# Side-chain replacements in an antibody Fv directed at a Pseudomonadota chaperone

The target was a chaperone from Pseudomonadota: MTQTAIKKAASAAGSQSALARHLKVTPQAVQKMCATGRVPAERVLDIERLTGVHRSELRPDLYPSIPEEAGCCDAKYARHSFAPVVN

The starting Fv, numbered sequentially along each chain, was: VH: QVQLVQSGAEVKKPGSSVKVSCKASGGSIDNVIYSWVRQAPGQGLEYLGEVRLLLDITNYNKKFKGRVTITADKSTSTAYMELSSLRSEDTAVYYCARLRRSYYGGRSSKMYWGQGTMVTVSS VL: DVVMTQSPLSLPVTLGQPASISCRSSQSVYHEYFGLQLNWFQQRPGQSPRRLIYKASNRDSGVPDRFSGSGSGTDFTLKISRVEAEDVGVYYCMQSRQNPHTFGQGTKLEIK

The two are predicted to dock like this:
Amino acid sequence: MTQTAIKKAASAAGSQSALARHLKVTPQAVQKMCATGRVPAERVLDIERLTGVHRSELRPDLYPSIPEEAGCCDAKYARHSFAPVVN
Amino acid sequence: QVQLVQSGAEVKKPGSSVKVSCKASGGSIDNVIYSWVRQAPGQGLEYLGEVRLLLDITNYNKKFKGRVTITADKSTSTAYMELSSLRSEDTAVYYCARLRRSYYGGRSSKMYWGQGTMVTVSS
Amino acid sequence: DVVMTQSPLSLPVTLGQPASISCRSSQSVYHEYFGLQLNWFQQRPGQSPRRLIYKASNRDSGVPDRFSGSGSGTDFTLKISRVEAEDVGVYYCMQSRQNPHTFGQGTKLEIK
């Protein structure tokens, strides 16, 4: 669930307040994300960049996981898995 | 992939300070940690501390309380470690290491290491 | 500080034979979000350290599959299935669960 992912992100940042500072939002905004498990779409990529918690953990409905087994020597999965972001 | 190049060897007197640089060639700045480790001659590895680049969060080994400062410059992809009030027991090779976690499947994490910087503290 | 205890400290091995190195931590290295914070490093003569294993059992990129890590709780093992000449060096375990991060004493692997 996304609630665990945002709590993991806050832990990676050291605290909810630290994460809030770097996201340039109030501490209460991060506290609300952690309490509800809801990560606003516009914050997902910044949280991933700052904390290393993957976007597909934060919002699996917006960012499906990459099929891991297909990526080695076969480019079809790598290209098709991220085709929507070309535009 | 990423190369880490450290500044050259230094000979210092007791009581002075040293600042070692560690420049990364290429690589993303996302979710990057720079760690510093030292190795006295003939001895094992000892952790000094780290900095998380974008978060500006530092952790220090309290053994060095107040003597170690670790910083990083995002614009130059360079980490720094400064050790003050040098003593002869600070004679060691100082290593920087850089870690960036992979966000995507099919790619493993990889830790990169600098070549080491010999710091000799003698009168 | 978490004390990391390695055994053996010296490990002579015949080429092509397996090698096993033990590491024990004085307290748990488990993190509820990040898993086992136990790492293995190799330092070849005259070289910088190189990470082999992270999270107790995951190989770093580019590490040959003859290296494997296992363990849980406070008891961990690094195994080399078939020792090669290039494996000569000192091996360190390290915990990254508690500040400061701490290394074991090192295990010197030599070819008989």

All structures were computed, and every effect was inferred by comparing predicted interfaces rather than measured.

## The VH loops near target Ala12 and Gly52

The first trial changed VH Arg101 to Gln in CDR-H3. The arginine had no assignable contacts, because the starting Fv could not be placed reliably on the target. In silico, the variant's affinity was on par with that of the starting design, which remained the parent. The glutamine only grazed target Gly52.

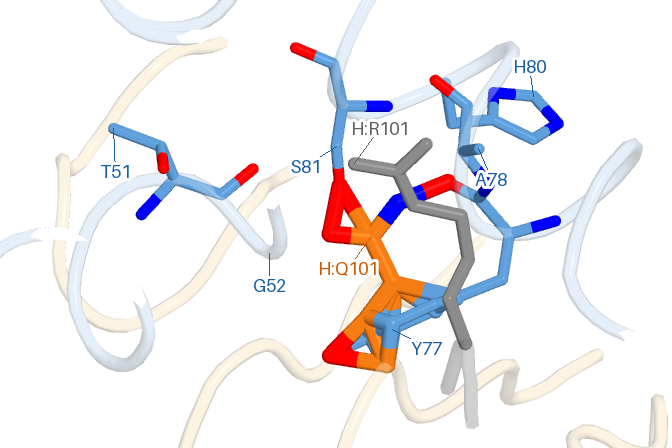
VH Arg101 to Gln near target Thr51 and Gly52, with the old binder laid onto the new pose (old side chain gray, new one orange, target residues blue). Dashes in these pictures mark polar contacts in a single prediction; the text goes by what most predictions agree on, which may be fewer bonds.

The next trial changed VH Arg52 to Lys in CDR-H2, again without defined starting contacts. Modeling suggested that the binder gained affinity, and the variant became the parent. The lysine hydrogen-bonded to the backbone of target Ala12, a helical site that may accommodate a compact amine better than a broad guanidinium group.

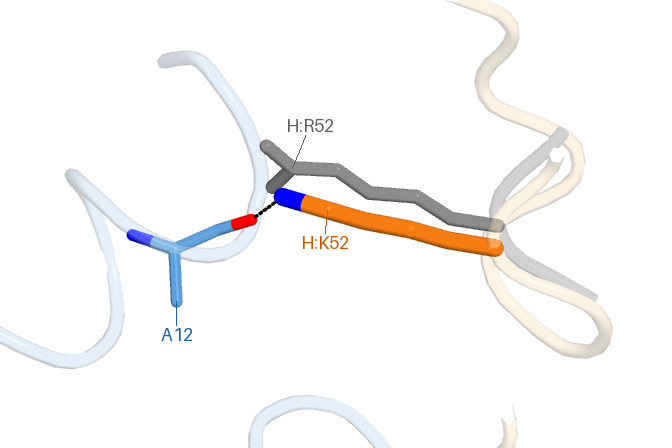
VH Arg52 to Lys beside target Ala12.

VH Tyr104, which rested against target His54, was then changed to Gly. The computed verdict was beneficial, and the replacement was kept. The glycine merely brushed target His54 and Glu57, but neighbouring VH Tyr103 gained a main-chain hydrogen bond with target His54. Removing the ring probably let the two backbones approach each other.

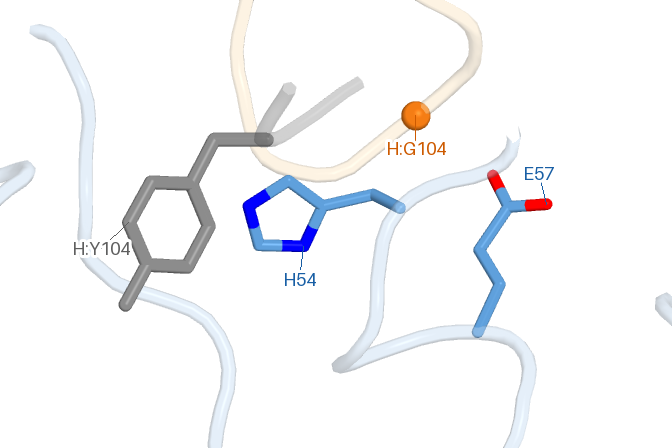
VH Tyr104 to Gly near target His54 and Glu57, with the old binder laid onto the new pose.

VH Gly106, in marginal contact with target Glu68, was changed to Gln. With this replacement, the predicted complex was about as tight as before, and the parent stood. The glutamine lay against target Ile66, Pro67 and Glu68, hydrogen-bonding to the backbone of the first and last. Loss of the salt bridge between VH Asp30 and target Arg49 may have offset these additions.

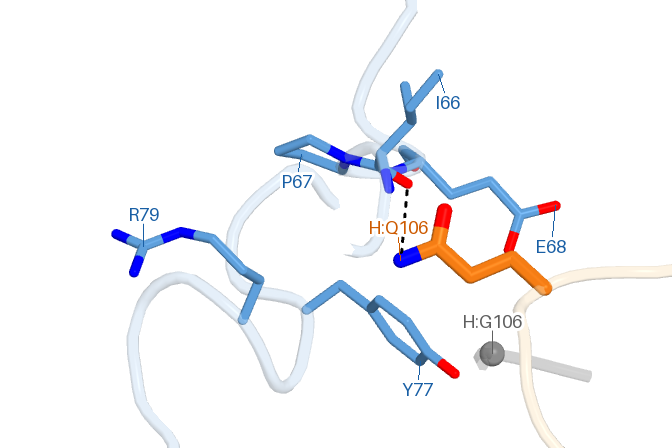
VH Gly106 to Gln beside target Ile66, Pro67 and Glu68.

One trial combined VH Asn31 to Leu, Arg101 to His and Gly106 to Ile. The asparagine had shared a main-chain hydrogen bond with target Arg49 and leaned on Gly52. The arginine had skimmed target Ala12 and Leu50 through Gly52, and the glycine target Glu68. The variant was expected to bind far more weakly than the parent and was discarded. No reliable pose emerged, and the loss could not be assigned to any one replacement.

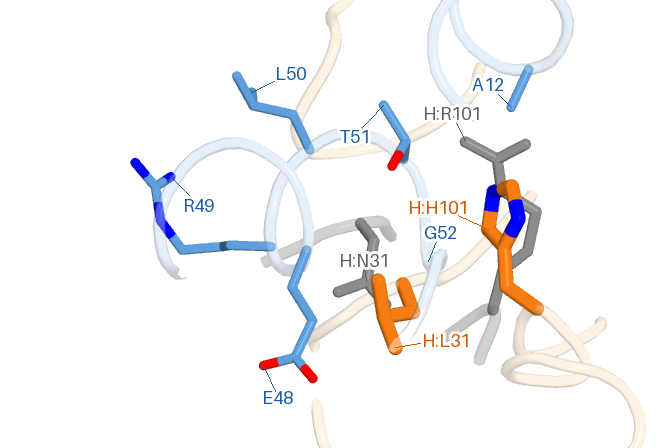
VH Asn31 to Leu and Arg101 to His near target Ala12, Arg49 and Gly52.

## CDR-H2 and CDR-L1 against the target helices

VH Leu55 was changed to Ile. The leucine had nestled against target Ala13, His22 and Leu50, with its backbone hydrogen-bonded to the histidine. Once isoleucine was introduced, the Fv became a weaker binder in the model, so leucine stayed. The local contacts survived, VH Arg107 gained a hydrogen bond to target His54, and VH Asp30 lost its salt bridge. These contacts did not clearly explain the decline, although branching nearer the backbone may have impaired the fit.

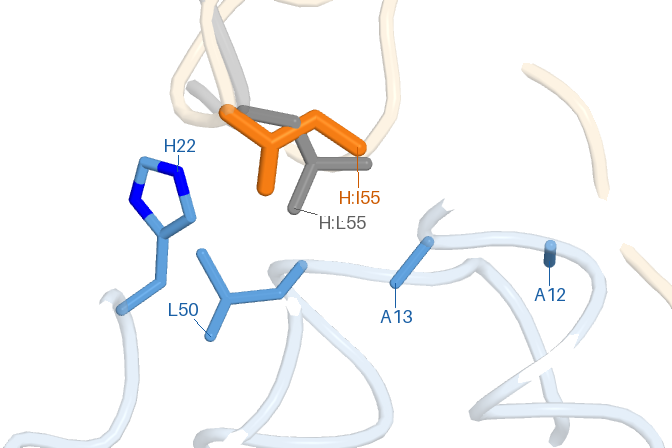
VH Leu55 to Ile among target Ala13, His22 and Leu50.

In CDR-L1, VL Phe34, which covered target Lys8, Ser11 and Ala12, was changed to Arg. In silico, affinity declined sharply relative to the parent, which was retained. The variant had no dependable pose. Arginine presumably removed a flat, nonpolar packing surface while bringing positive charge close to target Lys8.

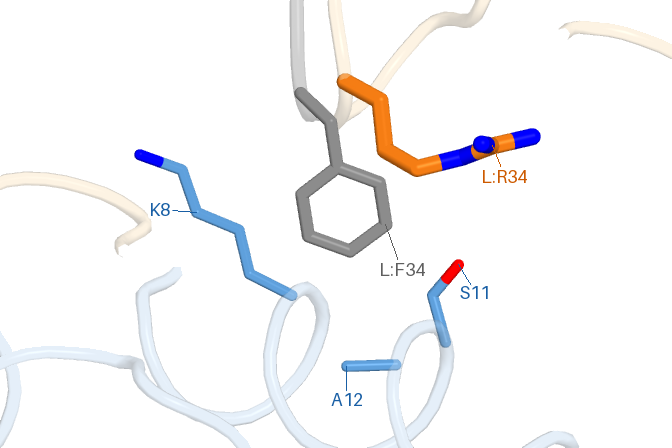
VL Phe34 to Arg beside target Lys8, Ser11 and Ala12.

VH Leu55, still seated against target Ala13, His22 and Leu50, was next changed to Arg. Modeling suggested a large loss of affinity, and the replacement was dropped. The Fv could no longer be placed with confidence. Together with the isoleucine result, this implied a site sensitive to both the shape and the nonpolar character of leucine.

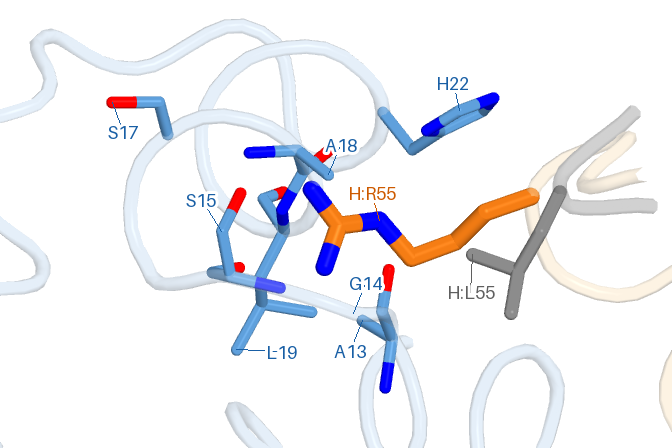
VH Leu55 to Arg near target Ala13 and His22, with the variant laid onto the parent's pose.

## CDR-H3 and its neighbours along the target Gly52–His54 loop

VH Tyr103 was changed to Asn. The tyrosine had contacted target Lys8, Gly52 and Val53 and formed main-chain hydrogen bonds with target Gly52 and His54. The computed verdict was detrimental, and the parent was unchanged. The asparagine made only glancing contact with target Gly52, Val53 and Glu57, suggesting that the ring had helped hold the backbones in register.

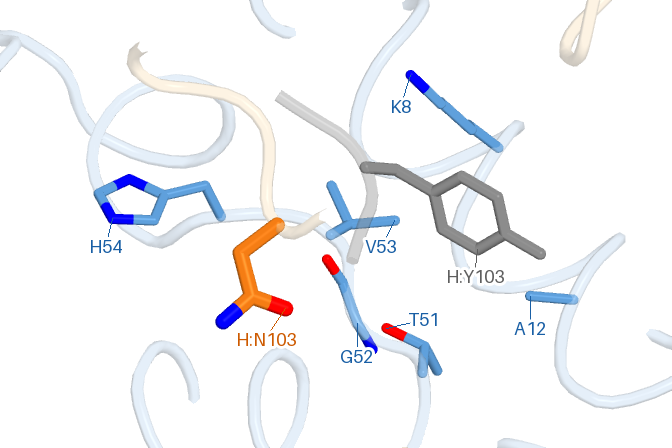
VH Tyr103 to Asn near target Lys8, Gly52, Val53 and His54.

VH Ser102, which scarcely reached target Gly52, was changed to Arg. When arginine was introduced, the predicted complex was tighter, and this design became the parent. The new residue's own contact was just as faint. However, VH Arg107 gained a salt bridge with target Glu48, a hydrogen bond to the Gly52 backbone and packing against His54, while VH Asp30 lost its bridge to target Arg49. The benefit was probably indirect, arising from a rearranged loop.

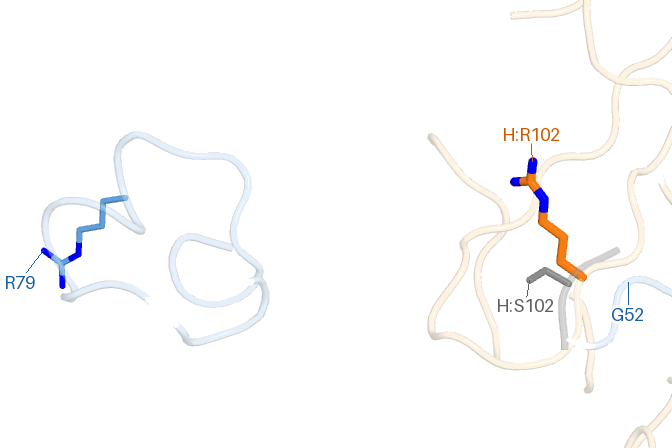
VH Ser102 to Arg near target Gly52 and Arg79.

VH Arg107, now engaging target Glu48, Gly52 and His54, was changed to Trp. The variant was expected to bind on par with the parent and was not adopted. Tryptophan lay against the same residues without the polar bonds. VH Asn31 and Lys52 gained hydrogen bonds to the backbones of target Glu48 and Ala12, respectively, the latter bond having lapsed in the parent, while VH Tyr103 lost its packing against target Gly52. The gains and losses apparently balanced.

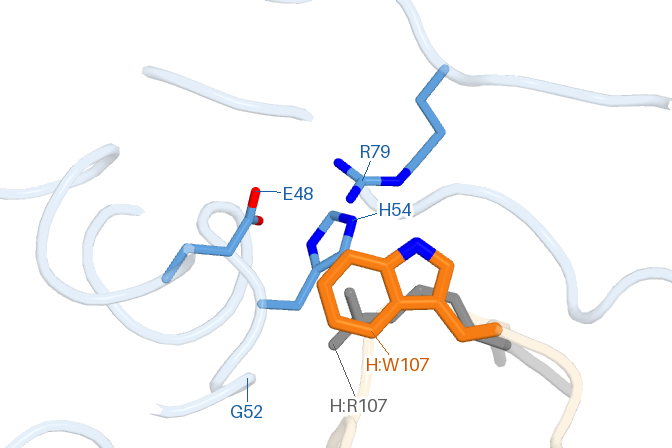
VH Arg107 to Trp near target Glu48, Gly52 and His54, with the old binder laid onto the new pose.

VH Arg101 to Gln was then tried in the current parent, where the arginine lay against target Ala12 and hydrogen-bonded to its backbone. Once the replacement was made, the Fv became a tighter binder in the model and was carried forward. The glutamine only brushed target Thr51 and Gly52, but VH Lys52 regained its bond to target Ala12, and VH Asn31 gained bonds to the backbone of target Glu48 and Arg49. The arginine may have competed with VH Lys52, which was absent when the same replacement proved neutral in the first trial.

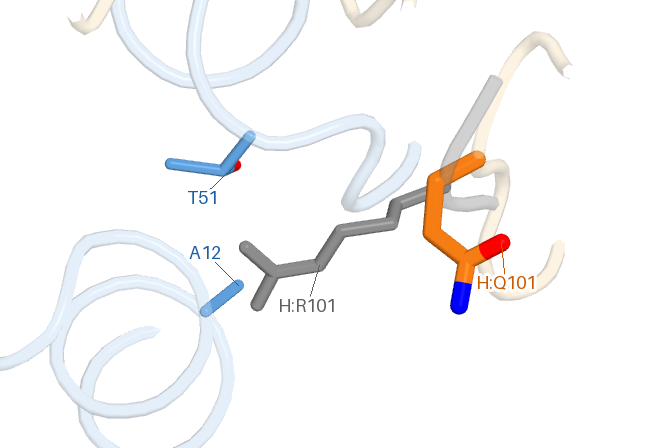
VH Arg101 to Gln near target Ala12 and Thr51.

VH Ser108, which had no persistent target contact, was changed to Thr. In silico, affinity roughly matched that of the parent, and serine was retained. The threonine reached target Glu68, but packing against this loop residue seemed to add little.

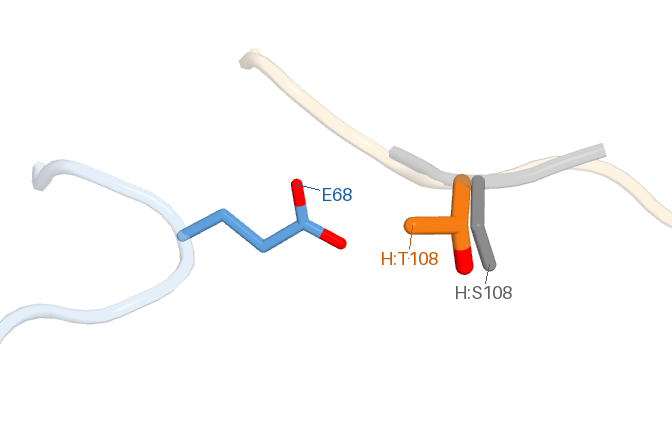
VH Ser108 to Thr beside target Glu68.

Another trial combined VH Asp30 to Gln, Arg102 to Tyr and Tyr103 to Ala. The aspartate had rested on target Arg49, the arginine had grazed target Gly52, and the tyrosine had engaged target Lys8 and Gly52 through His54. Modeling suggested that the binder lost much of its affinity, so the parent stood. No trustworthy pose remained. Loss of the VH Tyr103 ring was a plausible contributor, though this trial did not isolate it.

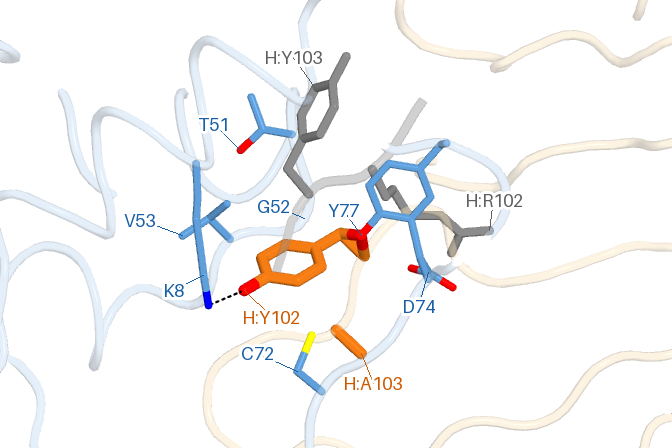
VH Arg102 to Tyr and Tyr103 to Ala near target Lys8, Gly52 and Val53.

The following trial combined VH Asn31 to Ser, Ile57 to Leu and Arg107 to Lys. The asparagine had bonded to the backbone of target Glu48 and Arg49 and touched Gly52. The isoleucine had rested on target Ala13, and the arginine had engaged target Glu48, Gly52 and His54. The computed verdict was beneficial, and all three replacements were kept. The serine preserved the main-chain bond with target Arg49, the leucine skimmed target Ala12 through Gly14, and the lysine grazed target His54 and Glu68. These sparser contacts did not explain the gain, nor could any single replacement be credited.

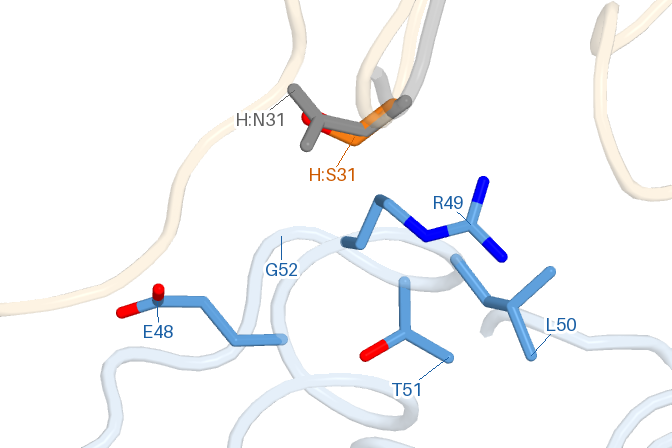
VH Asn31 to Ser beside target Glu48, Arg49 and Gly52.

In this parent, VH Tyr103, with its contacts to target Lys8 and Gly52 through His54 intact, was changed to Asn. When asparagine was introduced, the predicted complex was far weaker, and tyrosine stayed. The new residue hydrogen-bonded with target Lys8, Thr51 and Gly52 and touched Val53, while the VH Gly105 backbone bonded to target Glu57. These polar contacts apparently could not make up for the lost ring packing and main-chain bond with target His54.

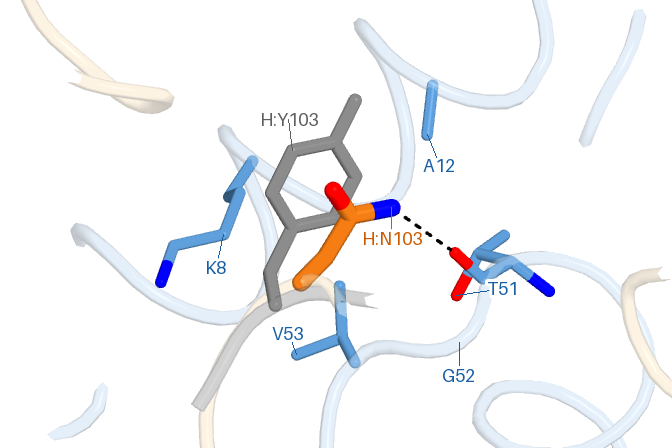
VH Tyr103 to Asn near target Lys8, Thr51, Gly52 and Val53.

## The interface as a whole

The best design carried VH Ser31, Lys52, Leu57, Gln101, Arg102, Gly104 and Lys107, with VL unchanged. It had a confidently modelled interface and was predicted to bind far better than the starting Fv.

Its sequence was: VH: QVQLVQSGAEVKKPGSSVKVSCKASGGSIDSVIYSWVRQAPGQGLEYLGEVKLLLDLTNYNKKFKGRVTITADKSTSTAYMELSSLRSEDTAVYYCARLRQRYGGGKSSKMYWGQGTMVTVSS VL: DVVMTQSPLSLPVTLGQPASISCRSSQSVYHEYFGLQLNWFQQRPGQSPRRLIYKASNRDSGVPDRFSGSGSGTDFTLKISRVEAEDVGVYYCMQSRQNPHTFGQGTKLEIK

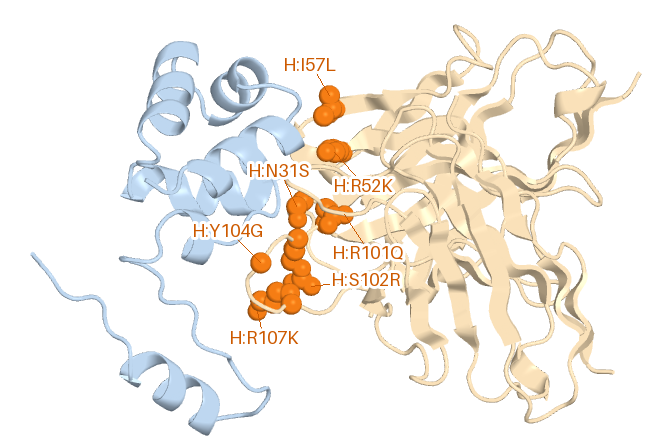
The final complex, with the target pale blue, the binder pale orange and the side chains that differ from the start as orange spheres.

The predictions favored a binder built around nonpolar and aromatic packing. VH Tyr103 lay against target Lys8, Gly52 and Val53 while pairing its backbone with the target loop, and VH Leu55 fitted against target Ala13, His22 and Leu50. VL Phe34 covered the helix bearing target Lys8 and Ala12. VL Tyr33 packed along the same helix, and VH Asp30 and Leu54 against target Arg49, although none of these three was varied alone.

Around this core, the predictions favored access to the target backbone, with lysine at VH 52 reaching target Ala12 and the main chain of VH 31 meeting target Arg49. In CDR-H3 they preferred Gln101, Arg102 and Gly104, probably for their effects on other binder residues. They disfavored arginine at VH 55 or VL 34, isoleucine at VH 55, and loss of the ring at VH 103, while extra contacts around target Glu68 brought no predicted advantage.